# Shaping a minibinder against the flagellar chaperone FliS

The target was FliS from Gammaproteobacteria, a secretion chaperone that holds flagellin before its export. The site was a broad, mostly helical surface of mixed hydrophobic and polar residues.

Target sequence: MNSQLAVDSYAQVHRSSAVESASPHKLICMLFDGALERIAQAKGAMEYGNIEMKGGKINSAITIVGGLRESLDPDQGGDIAENLDALYIYIQNILMKAHLENNPEKLDEAAHLLNELRSAWAQIGE

Starting minibinder, 64 residues: MSKKKLKKIIEDFDDNFSEFEKIAKDVVRIFKKFKDNHEAVIELIFSKKKPEVLYEVAREYYIL

Modelled complex:
């Protein structure tokens, strides 16, 4: 237990180094994948009637999309950054509505938009 | 926020998805123009002043 706590502190430093060594392209792919995974888990939780897990996974997806939003440069990115910001805001809103309405179609819509972006992003820099 | 306002947002929602799908397709078209140079897209769209935002969010992803 005490050695595990010391290992956890050391592991946290190592994870920070691994993240810092990852390319921004890979980091953004990981954020898309993370959000999509949480949406799929929320949909499964919705099917099982597990409201607490559904809400937790939706909140996590909203947080990840929020990070994608905060990473944008509106000064340099122009219309493309504005369009991405609008998409991310919309996705966050329909994720909230999916939870409030217990509506799996809203989860499918959020996943569809994210997957379109993710698929095109992943193909860049091959 | 009142239930009226929430209901209006929900009613506008079906129209909004079609609009946002068109916006997503436009973004995808731009991404495909840079298909061999993701660094150019990153420099154009993503913040250079505070690159830590990407890493901070990714750390949360790894921790979760």
């Amino acid at each position: 237990m005490n050695s595990q706590l010391a290992v956890d502190s050391y592991a946290q430093v190592h994870r920070s180094s691994a993240v810092e060594s990852a390319s921004p392209h890979k980091l953004i792919c990981m954020l898309f994948d993370g959000a999509l995974e949480r949406i799929a888990q929320a949909k499964g939780a919705m099917e099982y009637g597990n409201i607490e897990m559904k809400g937790g996974k939706i909140n996590s997806a909203i947080t990840i999309v929020g990070g994608l939003r905060e990473s944008l440069d509106p000064d340099q990115g122009g219309d493309i950054a504005e369009n991405l910001d609008a998409l991310y805001i919309y996705i966050q809103n329909i994720l909230m509505k999916a939870h409030l309405e217990n509506n799996p179609e809203k989860l499918d819509e959020a996943a569809h938009l994210l997957n379109e972006l993710r698929s095109a992003w992943a193909q860049i820099g091959e | 926020m009142s239930k009226k306002k929430l209901k209006k947002i929900i009613e506008d929602f079906d129209d909004n998805f079609s609009e946002f799908e068109k916006i997503a397709k436009d973004v995808v078209r731009i991404f495909k123009k840079f298909k061999d140079n993701h660094e150019a897209v990153i420099e154009l769209i993503f913040s250079k002043k505070k690159p830590e935002v990407l890493y901070e969010v990714a750390r949360e992803y790894y921790i979760l």

All structures and binding outcomes here were computed, and none came from an assay. Each variant was compared with the parent sequence, meaning the best design up to that point. Residues belong to the binder unless attributed to FliS or the target.

## The contact faces of binder helices 2 and 4

F17L+H38P+E43N+E60K was a predicted gain for binding and became the parent sequence. In helix 2, L17 kept the packing against FliS E109 but gave up the target's Y90, H112 and L113. P38 sat where the histidine had, while positions 43 and 60 hardly engaged. New packing of L44 against FliS I80 may have helped, but no single substitution could be credited.

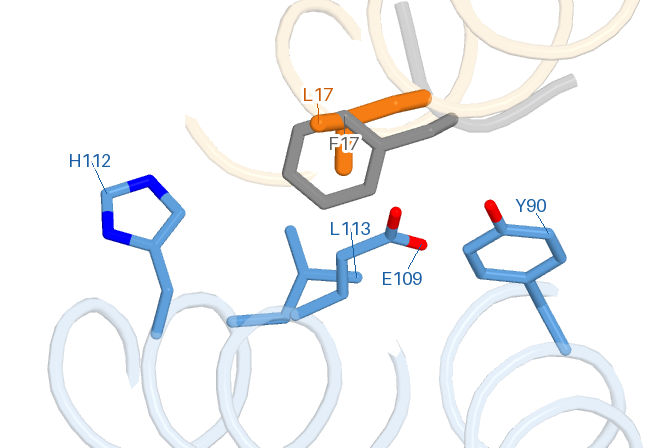
F17L beside FliS Y90, E109, H112 and L113, with the old side chain gray, the new one orange and target residues blue. Here and below, any dashes link polar atoms that lie close in one sampled model; only those that persist from model to model count as bonds in the text.

Modelling placed F13Q+I23V+Y55F+R59H level with the parent sequence, which was retained. Without its hydroxyl, position 55 lost a hydrogen bond to the FliS A22 backbone, and H59 traded a salt bridge with FliS E20 for a hydrogen bond to FliS S16. Neither original polar contact seemed essential.

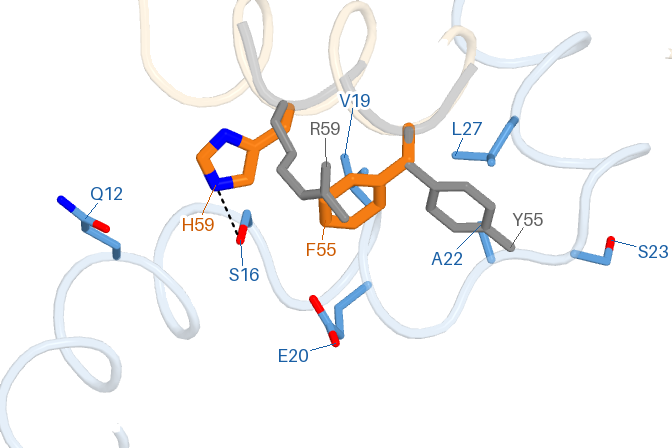
Y55F and R59H near FliS S16, V19, E20 and A22.

With A24R, the computed interface was far worse than the parent's. The alanine had rested against FliS L87; arginine reached instead to the target's L113 and E116, forming a salt bridge, while E21 lost its hydrogen bond to FliS H112. The long side chain probably disturbed the seating of helix 2 more than an ion pair could repay.

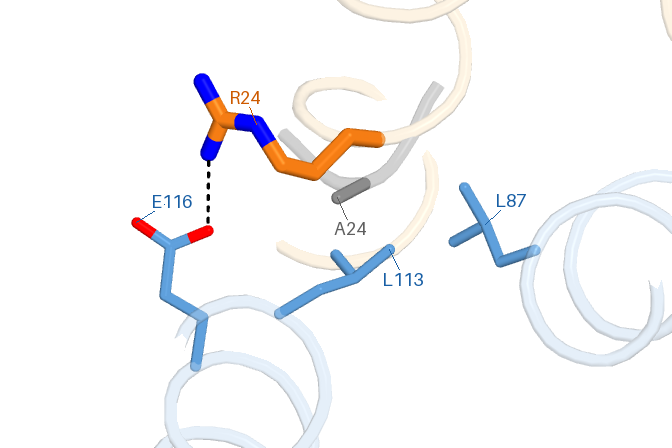
A24R with FliS L87, L113 and E116.

In the E21D+I23F+K35W+R59F variant, predicted recognition of FliS was much poorer. D21 preserved the hydrogen bond to FliS H112, and W35 added packing against FliS Q123. However, F23 no longer met FliS N83, and F59 could not pair with the charge of FliS E20. Either loss may have contributed.

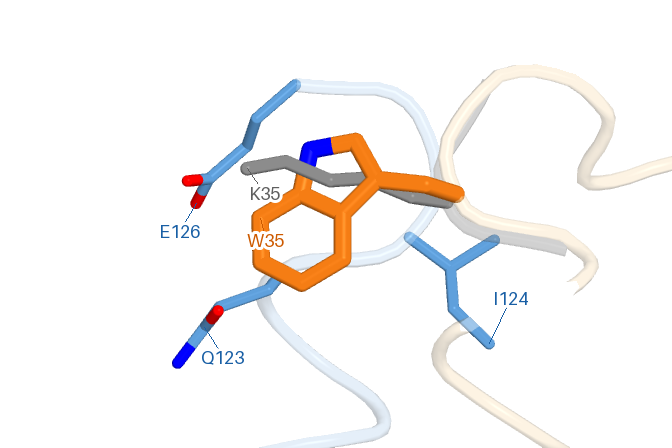
K35W near FliS Q123, I124 and E126.

## Helix 3, its following loop and the tip of helix 4

V41R+I42Y+F46L was a large predicted loss, and the binder could not be placed reliably. All three original side chains had touched FliS W121. Putting charge and bulk into that hydrophobic cluster was a plausible cause, although there was no dependable structure to check.

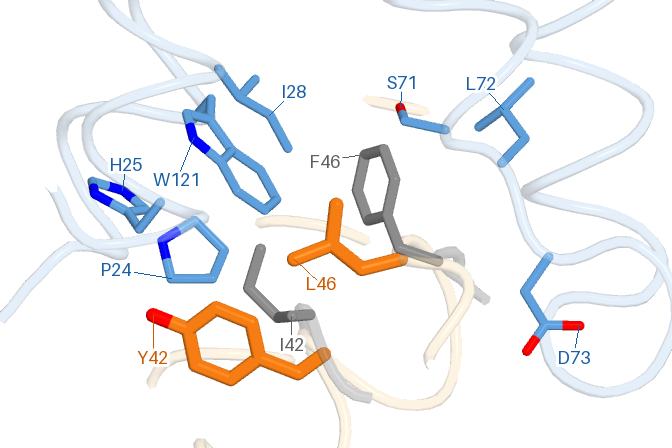
F46L and I42Y with FliS P24, H25, I28 and W121.

The calculations put Y62E level with the parent sequence, so it was not adopted. Tyrosine had lain against FliS R15, V19 and M30, whereas glutamate found no stable partner. The ring at this end of helix 4 appeared dispensable.

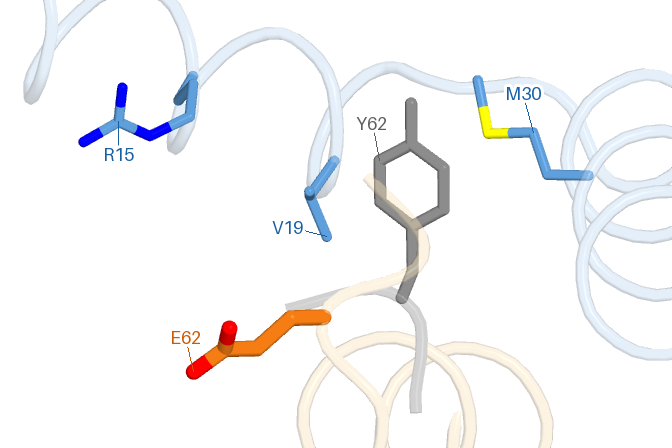
Y62E beside FliS R15, V19 and M30.

With F46L alone, the modelled interface was better, and the substitution was carried forward. This loop leucine still met FliS I28 and S71 but no longer reached the target's L72 or W121. Elsewhere, F31 gained FliS I80 and K50 formed a salt bridge with FliS E70, suggesting that a smaller hydrophobe let the binder settle differently. That pointed to V41R, I42Y or both in the earlier collapse.

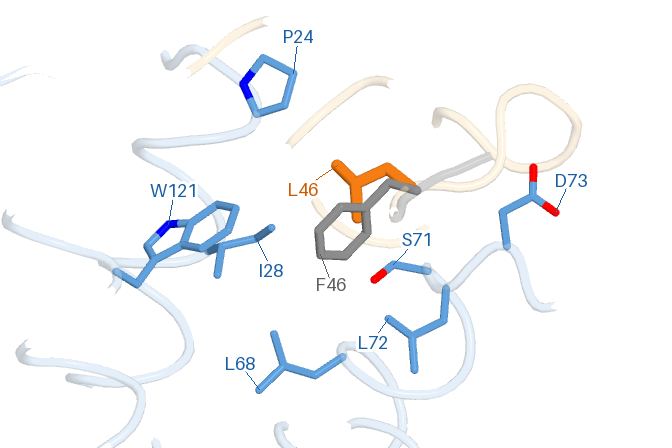
F46L among FliS I28, S71, L72 and W121.

## The surface around FliS I80 and L84

In the N16L+F31V+L44S+L54I variant, computed recognition was far poorer. F31 had spanned FliS I80, L84, A120, W121 and I124; of these, valine reached only A120 and I124. S44 kept its backbone hydrogen bond to FliS G77 but lost FliS I80, and I54 exchanged the target's S71 for L31. Thinner hydrophobic packing was the likeliest explanation.

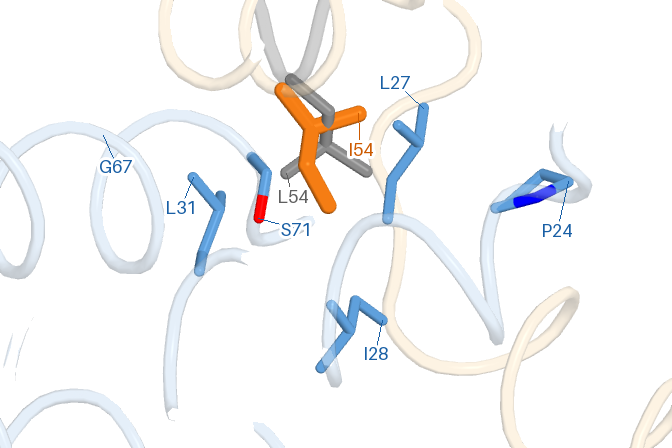
L54I with FliS L27, I28, L31 and S71.

F31M+K35L+I42A+L44S was a heavy loss for predicted binding, leaving no trustworthy placement. It removed the F31 ring and shortened both I42, which had covered FliS P24, H25 and W121, and L44, which had touched FliS I80. Stripping neighbouring hydrophobic contacts together was probably too much.

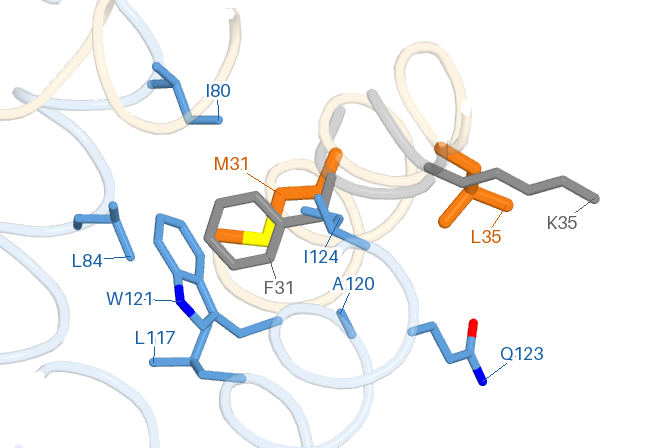
F31M and K35L near FliS L84, A120, W121 and I124.

Modelling placed F13D+E21Y+I23R+L44V far below the parent sequence. Position 13 let go of FliS K97, and Y21 replaced the hydrogen bond to FliS H112 with packing. R23 hydrogen-bonded to FliS N83 but brought charge near the target's L87. L17 also lost its backbone bond to FliS Y90, hinting that helix 2 had shifted.

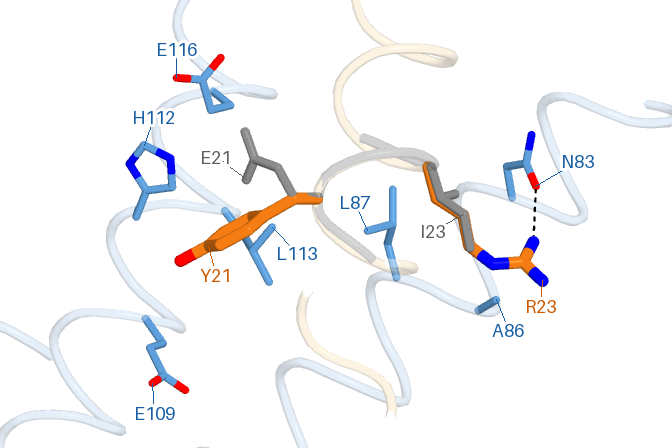
E21Y and I23R with FliS N83, L87, H112 and L113.

## The polar borders of helices 4 and 2

With Y61E, the predicted interface was about equal to the parent's, and tyrosine stayed. Glutamate kept the backbone hydrogen bond to FliS R38, adding a salt bridge to it and a hydrogen bond to FliS S60. The cost of desolvating the charge, or V57 losing FliS L31, may have cancelled any benefit.

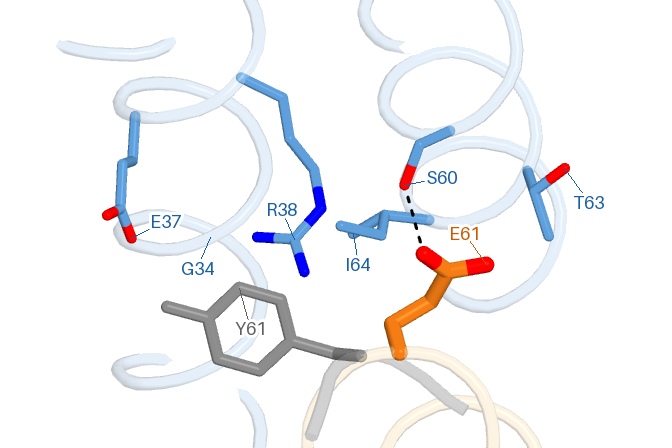
Y61E beside FliS R38, S60 and I64.

In the I23R+K25N+K50L+V57L variant, modelled recognition was poorer. R23 again lay beside FliS L87, L50 lost the salt bridge to FliS E70, and L57 swapped the target's I64 for G67. V53 also came away from FliS G67 and E70, so the fault could have lain in either helix.

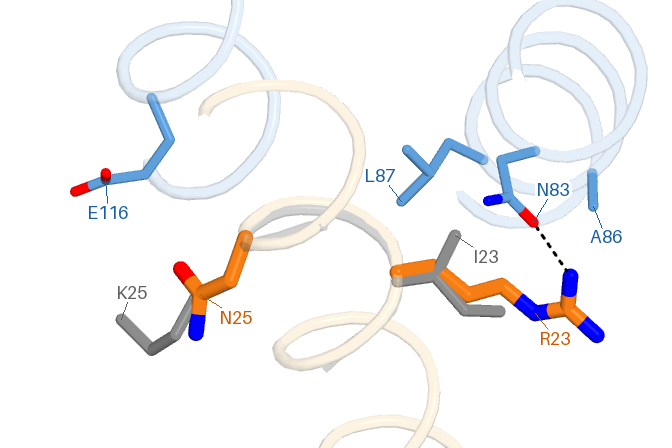
I23R and K25N near FliS N83, A86, L87 and E116.

L17F+I30F+K50G was a computed gain and became the parent sequence. The restored F17 added FliS H112 to the leucine's contacts, and F30 presented a broader face to FliS I80. G50 gave up the salt bridge to FliS E70, which was apparently expendable. Since both directions of the exchange at position 17 occurred in improved variants, its own contribution remained unclear.

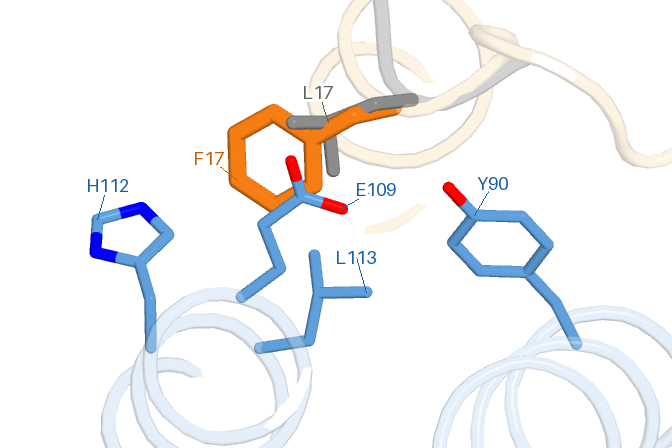
L17F with FliS Y90, E109, H112 and L113.

## The patches around FliS L84, I28 and M30

The calculations put I23V+V27F+L46K+Y62D far below the parent sequence. F27 added FliS N83, but neighbouring F31 lost FliS L84, suggesting crowding. K46 surrendered the hydrophobic contact with FliS I28. D62 lost the tyrosine's contacts with FliS R15, M30 and G34, although an acid had been tolerated there earlier.

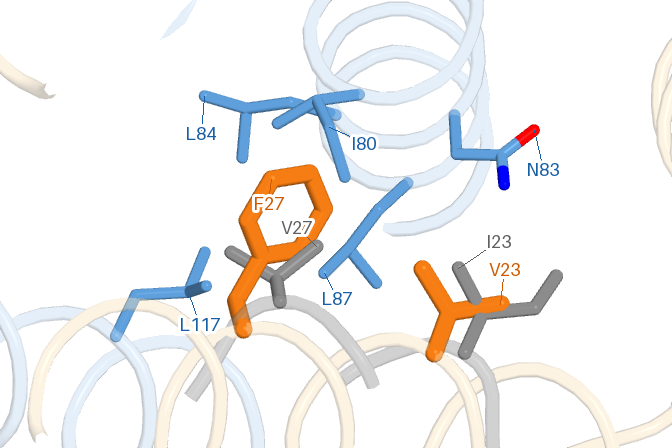
V27F and I23V among FliS I80, N83, L84, L87 and L117.

With N16G+L46A+S47Q+Y62V, the expected interface was far worse. A46 was too short to reach FliS I28, Q47 kept its backbone bond to FliS S71 but lost FliS D73, and V62 retained only FliS M30. Position 46 was again a suspect, though not tested separately.

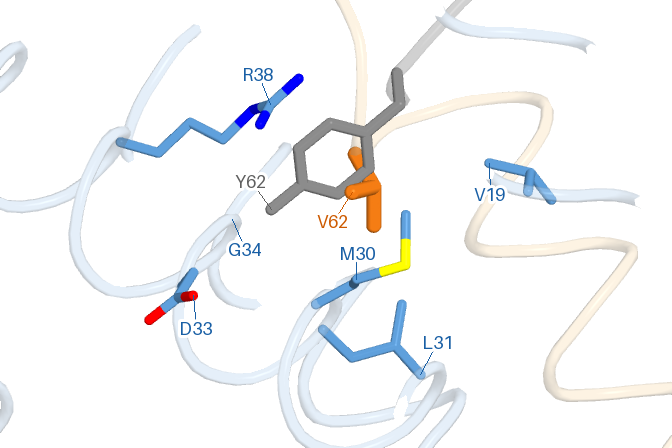
Y62V near FliS V19, M30 and G34.

In the V27I+A58V+Y61E+Y62I variant, predicted recognition was better, and all four substitutions were kept. Where A58 had only grazed the surface, valine nestled among FliS V19, L27, M30 and L31. I27 added FliS N83, E61 hydrogen-bonded to FliS S60, and I62 touched only FliS G34. Modest aliphatic growth at 58 and 27 plausibly filled spare room.

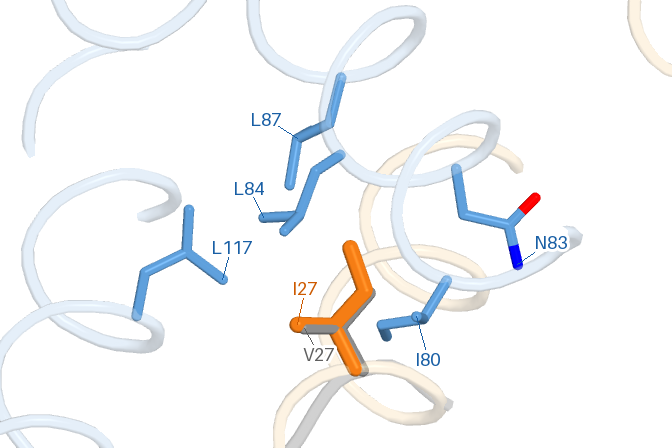
V27I with FliS I80, N83, L84 and L117.

## The binder's N-terminal edge

N16G was binding-neutral in the prediction and was not retained. Asparagine and glycine both merely brushed FliS Y90. L46 slipped off FliS I28 without evident cost, so that contact alone probably did not explain the losses in the K46 and A46 variants.

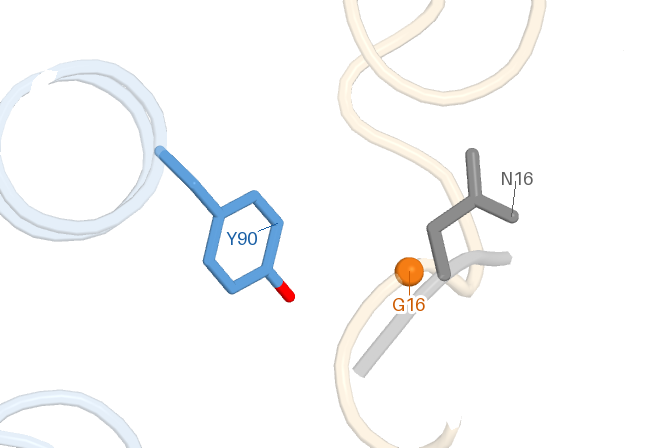
N16G beside FliS Y90.

Modelling placed I10V level with the parent sequence, which stood. Removing a methyl group in helix 1 ended the contact with FliS A86, suggesting that it had contributed little.

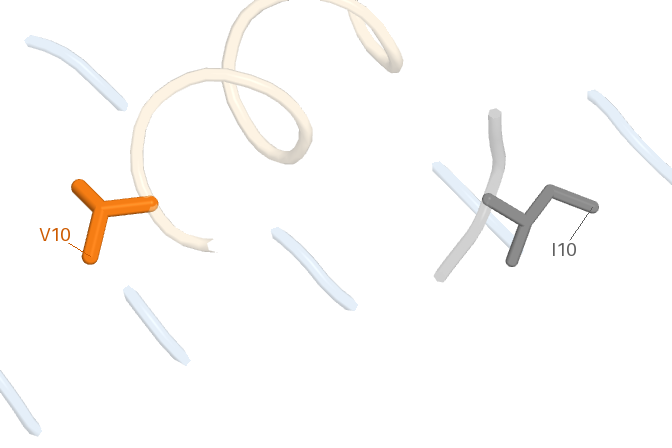
I10V, with the old binder laid onto the new pose and no target residue close enough to draw.

## What FliS asks of a binder

The best design was the one that added V27I+A58V+Y61E+Y62I. It was predicted to bind far better than the start, with a confidently modelled interface.

Its sequence: MSKKKLKKIIEDFDDNFSEFEKIAKDIVRFFKKFKDNPEAVINLILSKKGPEVLYEVVRKEIIL

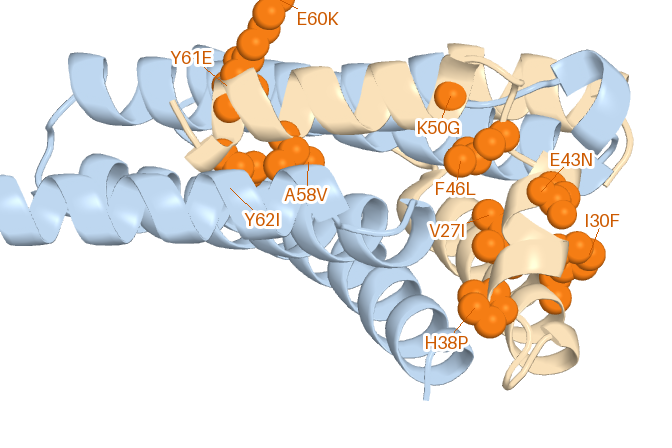
The whole final complex, with FliS pale blue, the binder pale orange and side chains that differ from the start as orange spheres.

The predictions favored closely fitted hydrophobic side chains along three binder helices. On helix 2, F17 and F20 lay around FliS Y90, while I27, F30 and F31 covered the target's I80, L84, L117 and W121. On helix 3, V41 and I42 also met FliS W121. On helix 4, L54, V57 and V58 covered the patch around FliS L27 and L31. Between those two helices, I45 and S47 made backbone hydrogen bonds to FliS D73 and S71, and leucine was preferred to phenylalanine at 46.

Positions 10, 16, 61 and 62 tolerated the single substitutions tried, and a new salt bridge did not by itself improve predicted binding. The clearest thing to avoid was arginine in place of the small A24. On the weaker evidence of combined substitutions, the predictions also favored keeping the ring at 31, avoiding aromatic bulk at 23 and 27, retaining leucine at 44, and keeping charge away from 23, 41 and 46.